# Fitting a nanobody to a UspA domain, swap by swap

The surface this nanobody covered, on a UspA domain-containing protein from Myxococcia, centered on an exposed strand that mixes acidic and hydrophobic side chains. A loop and a helix flanked the strand on one side, and another helix lay on the other.

Target sequence: MIHHILVAIDGSQTSRKAARFAHDLAQQTGSRITLLFVLEPPRMLSLGFLDSEIISGPQRSPEELDAVRRMLDEVAADLPKAQVEKVVEIGRPADTIVSMADKLGADHIVVGARGLNPGGKWLLGSVSDRVVQHAGRPVTVVH

Starting nanobody: QVQLQESGGGLVQAGGSLRLSCAASGNTSSIYSMGWYRQAPGKEREFVAAITSSGSDKYADSVKGRFTISRDNAKNTVYLQMNSLKPEDTAVYYCASISQFYWGQGTQVTVSS

The two are predicted to dock like this:
Amino acid sequence: MIHHILVAIDGSQTSRKAARFAHDLAQQTGSRITLLFVLEPPRMLSLGFLDSEIISGPQRSPEELDAVRRMLDEVAADLPKAQVEKVVEIGRPADTIVSMADKLGADHIVVGARGLNPGGKWLLGSVSDRVVQHAGRPVTVVH
Amino acid sequence: QVQLQESGGGLVQAGGSLRLSCAASGNTSSIYSMGWYRQAPGKEREFVAAITSSGSDKYADSVKGRFTISRDNAKNTVYLQMNSLKPEDTAVYYCASISQFYWGQGTQVTVSS
Repeated sequence: MIHHILVAIDGSQTSRKAARFAHDLAQQTGSRITLLFVLEPPRMLSLGFLDSEIISGPQRSPEELDAVRRMLDEVAADLPKAQVEKVVEIGRPADTIVSMADKLGADHIVVGARGLNPGGKWLLGSVSDRVVQHAGRPVTVVH
Repeated sequence: QVQLQESGGGLVQAGGSLRLSCAASGNTSSIYSMGWYRQAPGKEREFVAAITSSGSDKYADSVKGRFTISRDNAKNTVYLQMNSLKPEDTAVYYCASISQFYWGQGTQVTVSS
């Protein structure tokens, strides 16, 4: 039985669709929802040689945190009559989604999917693909 | 809902050390990432250090190697050990629940040359 749904939010329309799907599911099951935003490490992750704990630049500034808060408030406002908690955690997105699902006791994860490639094939994004592979619980990928 | 209380600030000579503490009370079951920010006179508040719920630490470049963040989950307390202090470290230091967007009141650190 689903009691606690964790939704990964990154501000994209796909993640907002994921939140709306989770809301419909929560209304049917009486579940509570956690909206999780993962505050990523610096750009050195794009180089591929550190799953990096290195922090640089303006990431995590008070202004960035305020913008994230406002974005999460907007998403939560679109989920009326639901028990919604908003959480920010620092880390690599996929790993953090899975570890926070464990820590929070989420029994279901909802993530947005990437769009189709030029050949018309549906593809998982790197974050959603890794979450599906490692979650250890049901995952819904919303397109 | 969560209350954050900083302590440990004060006046110290350059090269000295201070240890800041941030005690969390109230609904502490929702505390995950915690951090320290600072604001020098006439400047914007800036990131100093953070520690995740798994214990992973992060630092601003300006403090790496000199500052160490740690946490005691049993006491719901986060610490900032500040070594090799410089006059440029003079600021009000704020504890933050990054995960829940709560801020402490701040504690003054003054480093004299």

Every structure and binding change described here came from a computational model, and none was observed in an experiment. Residues are numbered sequentially along each chain, not by an antibody scheme.

In the starting model, the nanobody's S33 and S53 hydrogen-bonded to target E89, while its S99 paired with the backbone of target V88. Binder Y32 lay against target V87, M100, K103 and L104, and binder F101 against target L65, R69, L72 and V88. The nanobody's framework covered the target from R60 to P62.

## S56F

S56F was predicted to destabilize the complex severely. The original serine, in CDR2, had no steady contact with the target, and the mutant could not be placed with confidence. No lost side-chain contact explained the drop, and the swap was set aside.

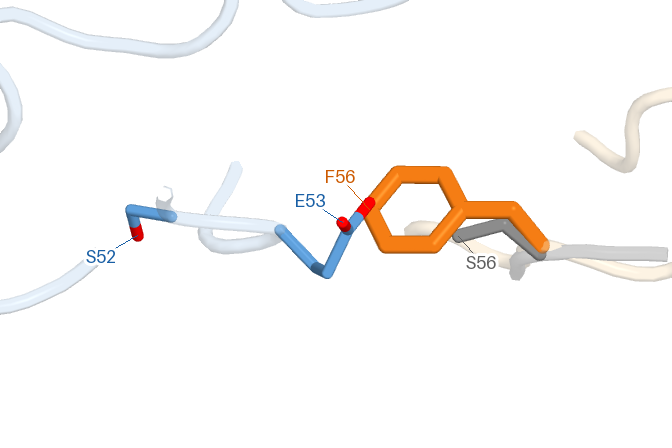
S56F laid onto the earlier pose, with the old side chain in gray, the new one in orange, and target S52 and E53 in blue. These views use one predicted model apiece and draw its polar contacts as dashes; the text counts only contacts that most of the models share.

## S33Y/S56N

This mutant combined S33Y with S56N, and modelled binding was greatly diminished. In CDR1, S33 had hydrogen-bonded to target E89 and the backbone of target I90, whereas S56 had no regular partner. No reliable pose emerged. A tyrosine may be too large to sit so close to the strand, though neither swap was tested alone.

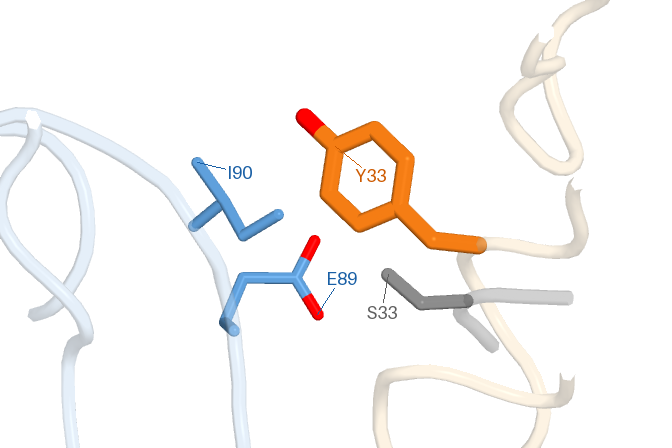
S33Y beside target E89 and I90.

## S99L

The S99L swap badly compromised predicted affinity. Serine 99, in CDR3, had held the backbone of target V88 through both its main chain and its hydroxyl. Leucine adds bulk and has no hydroxyl to offer, which may be why the mutant found no convincing pose.

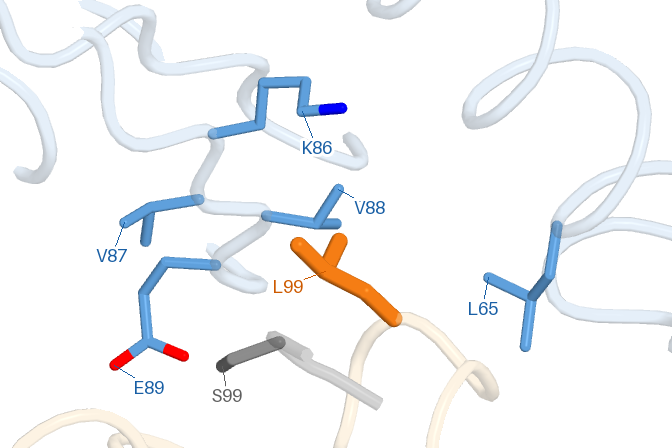
S99L overlaid on the earlier pose, with target L65 and K86 through E89.

## Y32W/S99H

The computed outcome of Y32W/S99H was a large loss of binding. In CDR1, Y32 had rested between target V87 and the helix bearing M100, while S99 had bonded to target V88. Both replacements are larger, so crowding is plausible, but the mutant's placement was too uncertain to show it at either site.

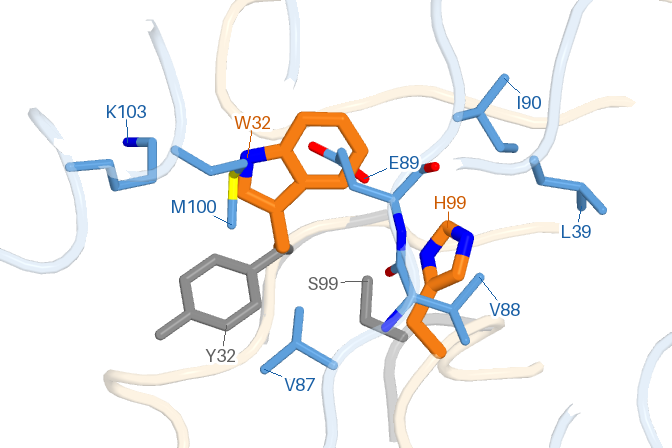
Y32W/S99H on the earlier pose, near target L39, V87 through I90, M100 and K103.

## F101Q

For F101Q, the prediction was strongly unfavorable. This CDR3 phenylalanine had covered a largely hydrophobic patch formed by target L65, R69, L72 and V88. A flexible, polar glutamine probably suits that patch poorly, although the model gave no dependable picture of its contacts.

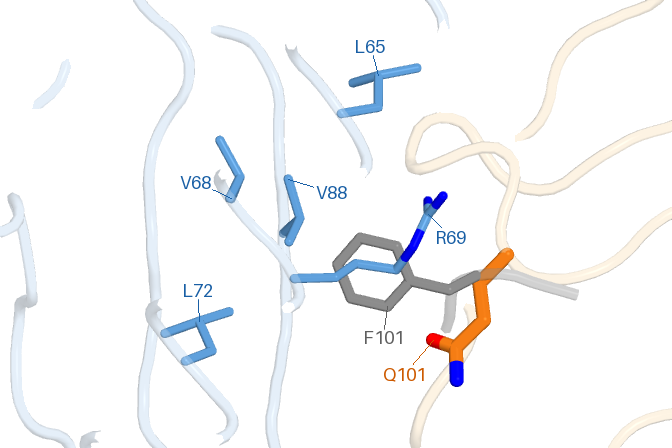
F101Q among target L65, V68, R69, L72 and V88.

## Y32K/S99N

Together, Y32K and S99N greatly destabilized the modelled complex, leaving no trustworthy pose. Lysine replaced an aromatic ring with a positive charge near target K103. Asparagine, though polar, may not reach the target's V88 backbone with the geometry of serine's hydroxyl. Either change could have been responsible.

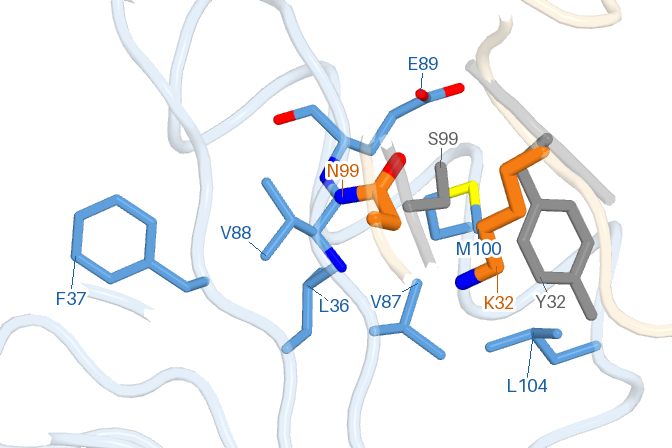
Y32K/S99N superimposed on the earlier pose, with target residues including V87, V88, E89, M100 and L104.

## Y59I

With Y59I, predicted binding was diminished. This CDR2 tyrosine had made no lasting contact with the target, and the mutant's position was uncertain, so the contacts did not explain the result.

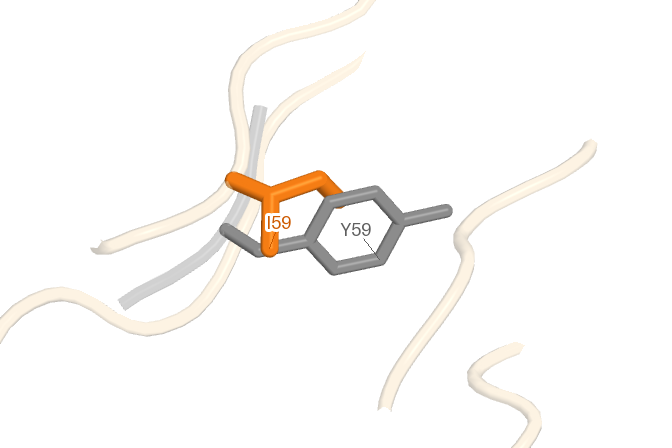
Y59I, with no target residue close enough to draw.

## S56Y

The S56Y swap compromised computed affinity. A serine with no consistent target partner became a large aromatic residue, and the model could not settle on a pose. The contacts offered no cause, and the starting nanobody remained the best design so far.

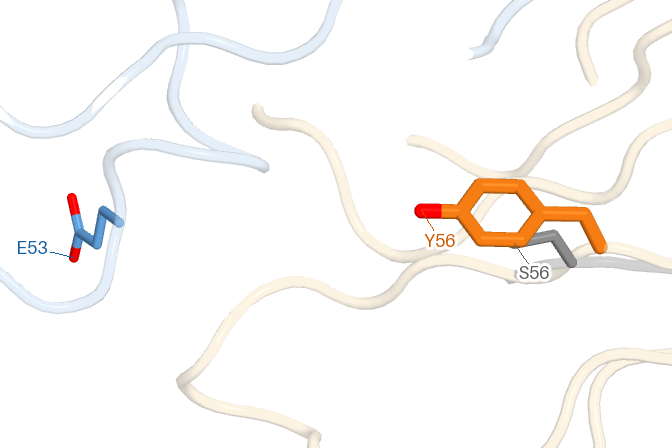
S56Y near target E53.

## S99N/F101I

The outcome of S99N/F101I was a steep loss of predicted binding. The pair removed both the hydroxyl that bonded to target V88 and the ring that lay against target L65, R69 and L72. Without a reliable pose, the effects of these two CDR3 swaps could not be separated.

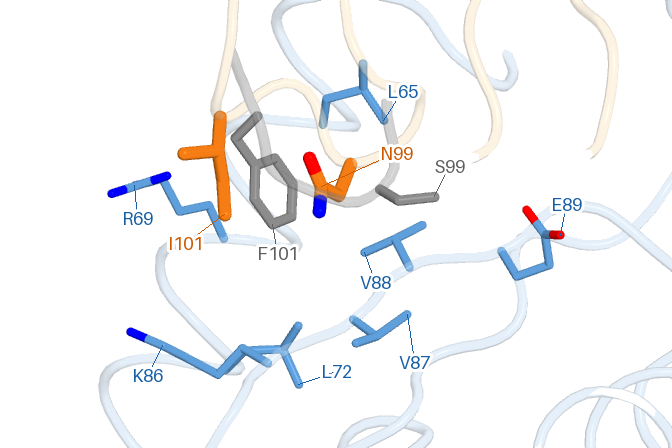
S99N/F101I placed on the earlier pose, with target L65, R69, L72 and K86 through E89.

## Y32D

The model's verdict on Y32D was strongly unfavorable. Tyrosine had spread across target V87, M100, K103 and L104, while the mutant had no clear placement. Aspartate is probably too short and polar to cover that surface, and its charge could be repelled by target E85 and E89.

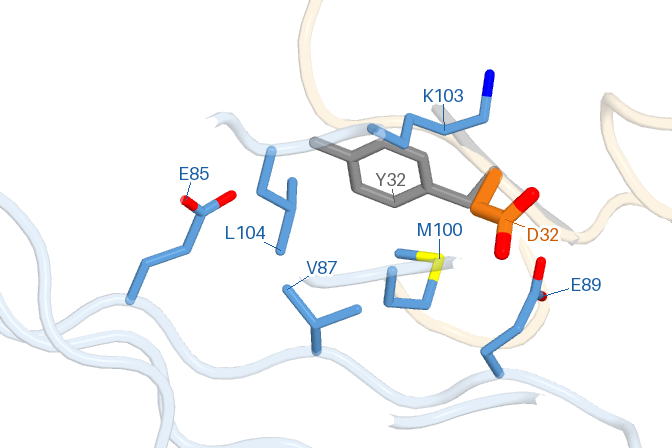
Y32D on the earlier pose, among target E85, V87, E89, M100, K103 and L104.

## T52S

T52S was predicted to stabilize the complex greatly. In CDR2, threonine had touched target I90, and the smaller serine touched both I90 and E89. Nearby, binder S33 shifted its packing from target I90 to E89, binder A50 reached target I90, and binder I98 met target V88.

Removing a single methyl group may have let the loops settle more snugly along the strand. This mutant became the best design so far, and T52S was carried forward.

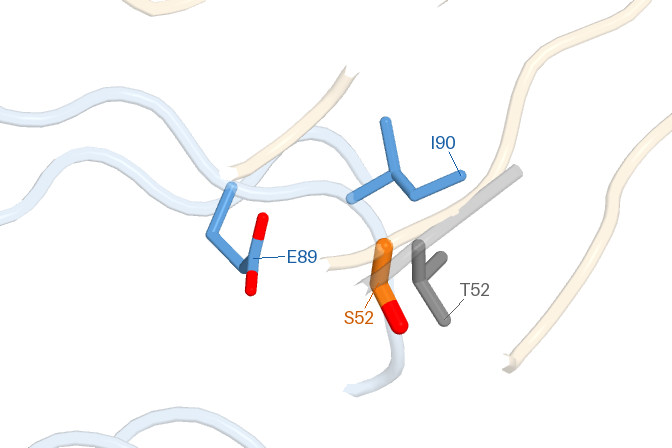
T52S beside target E89 and I90.

## S56F/F101P

Adding S56F/F101P enhanced modelled binding. Serine 56 had only grazed target I90, but phenylalanine lay against target P41, I90 and G91. At binder position 101, proline gave up target L65 and V88 while staying in touch with R69, and the backbones of binder S97, I98 and S99 gained hydrogen bonds to that arginine. Binder A50 lost its contact with target I90, and binder W103 with target L65.

Proline restricts backbone shape and may have presented CDR3's carbonyls to the arginine. S56F alone had fared very badly in the starting nanobody, so its effect apparently depended on T52S, F101P or both. The two swaps were kept together in the best design so far.

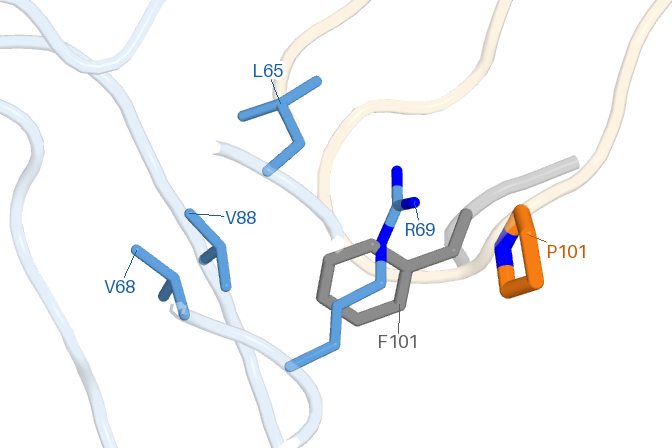
F101P with target L65, V68, R69 and V88.

## S99M

The S99M swap sharply compromised predicted affinity. Serine had touched target V87 and hydrogen-bonded to target R69 and the V88 backbone, whereas methionine yielded no credible pose. As with leucine, a longer side chain lacking a hydroxyl seemed a poor match for the strand edge, and serine stayed.

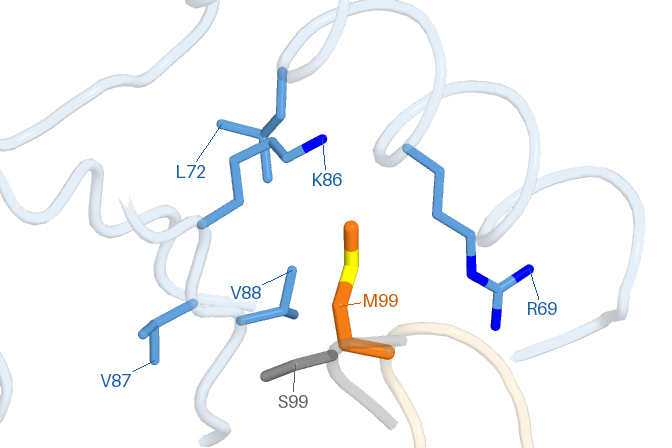
S99M near target R69, L72 and K86 through V88.

## Y32F/P101F

The computed outcome of Y32F/P101F was a loss of binding. Phenylalanine 32 kept tyrosine's packing but lost its hydrogen bond to target E85. Phenylalanine 101 regained target L65 and V88, and binder Y37 also reached L65, but the CDR3 backbone bonds to target R69 disappeared.

Those hydrogen bonds may have been worth more than the recovered packing, although this mutant alone could not divide the blame. Neither swap was kept.

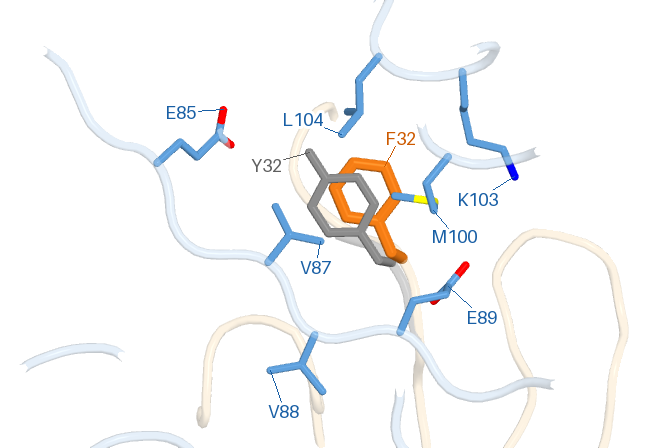
Y32F among target E85, V87, E89, M100, K103 and L104.

## K58E

For K58E, the prediction was favorable. The CDR2 lysine had rested against target R60, putting two positive groups close together. Glutamate kept that contact and formed a salt bridge with R60, while also hydrogen-bonding to target Q59 and touching target P41. Elsewhere, binder Y32 gained packing against target E89 as binder S52 lost it.

Replacing a like charge with an opposite one is the likeliest explanation. K58E joined the best design so far.

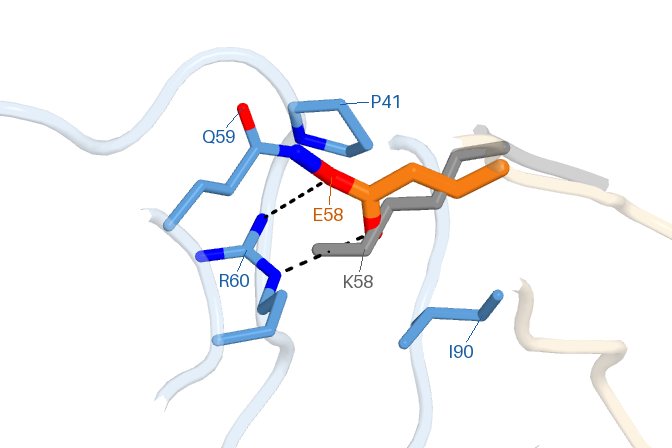
K58E with target P41, Q59, R60 and I90.

## Y32F

On its own, Y32F left the predicted stability of the complex about unchanged. The ring still covered target V87, E89, M100, K103 and L104, losing only its hydrogen bond and packing with target E85. The ring therefore seemed to matter more than the hydroxyl. This also pointed to P101F as the costly half of Y32F/P101F, although that mutant lacked K58E. Tyrosine was retained.

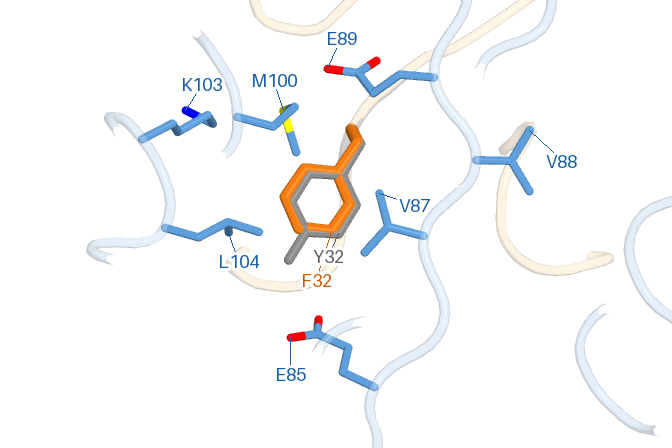
Y32F beside target E85, V87 through E89, M100, K103 and L104.

## S99T

Modelled binding was essentially unaffected by S99T. Threonine preserved the hydrogen bonds to target R69 and the V88 backbone, and added a contact with target V87. Unlike the other replacements at this position, it carries a hydroxyl at the same reach as serine, which probably explains the tolerance. With no clear gain, serine stayed.

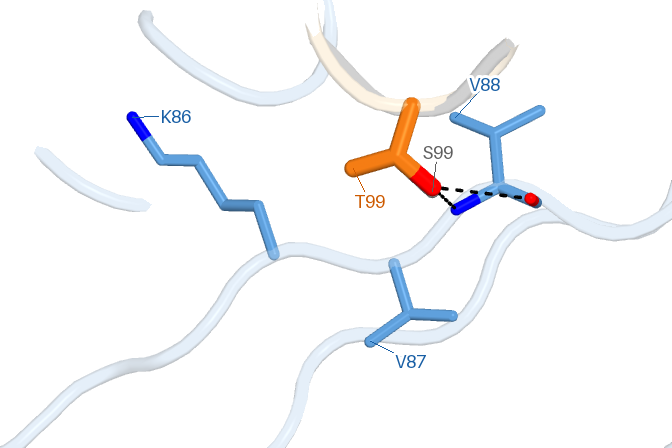
S99T alongside target K86, V87 and V88.

## The final design: T52S/S56F/K58E/F101P

The best design overall carried T52S/S56F/K58E/F101P. It was predicted to bind far better than the starting nanobody, and its interface was modelled with confidence.

Final sequence: QVQLQESGGGLVQAGGSLRLSCAASGNTSSIYSMGWYRQAPGKEREFVAAISSSGFDEYADSVKGRFTISRDNAKNTVYLQMNSLKPEDTAVYYCASISQPYWGQGTQVTVSS

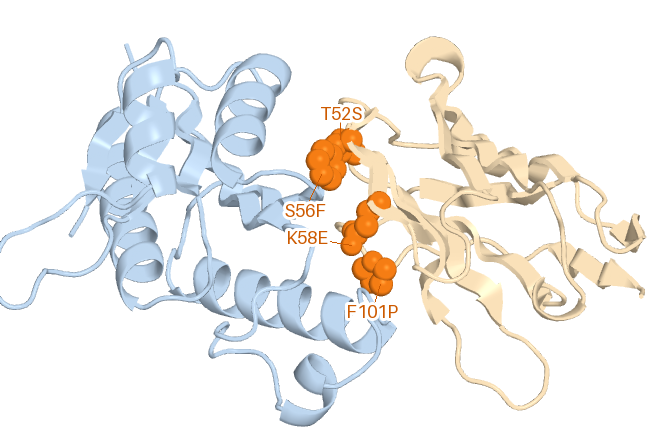
The whole final complex, with the target in pale blue, the binder in pale orange, and the side chains that differ from the start as orange spheres.

## What this target wants from a binder

Along the target's V87 to I90 strand, the predictions favored small hydroxyl-bearing residues. Binder S33 and S53 bonded to target E89, serine did much better than threonine at binder position 52, and either served at position 99. Beside the strand, the target surface formed by V87, M100, K103 and L104 suited tyrosine or phenylalanine at binder position 32.

The target's arginines called for different partners. R60 was best met by glutamate at binder position 58, and R69 by the CDR3 backbone, an arrangement seen with proline at position 101. Phenylalanine at binder position 56 covered target P41 and I90 through R92, but was favored only in the company of T52S and F101P. The binder's framework residues Y37, F47 and W103 covered target Q59, R60 and P62 and were never varied.

The predictions argued against long side chains at binder position 99, aspartate at 32, glutamine at 101 and isoleucine at 59. Bulk at 33 and lysine or tryptophan at 32 also looked risky, though those were tried only in pairs.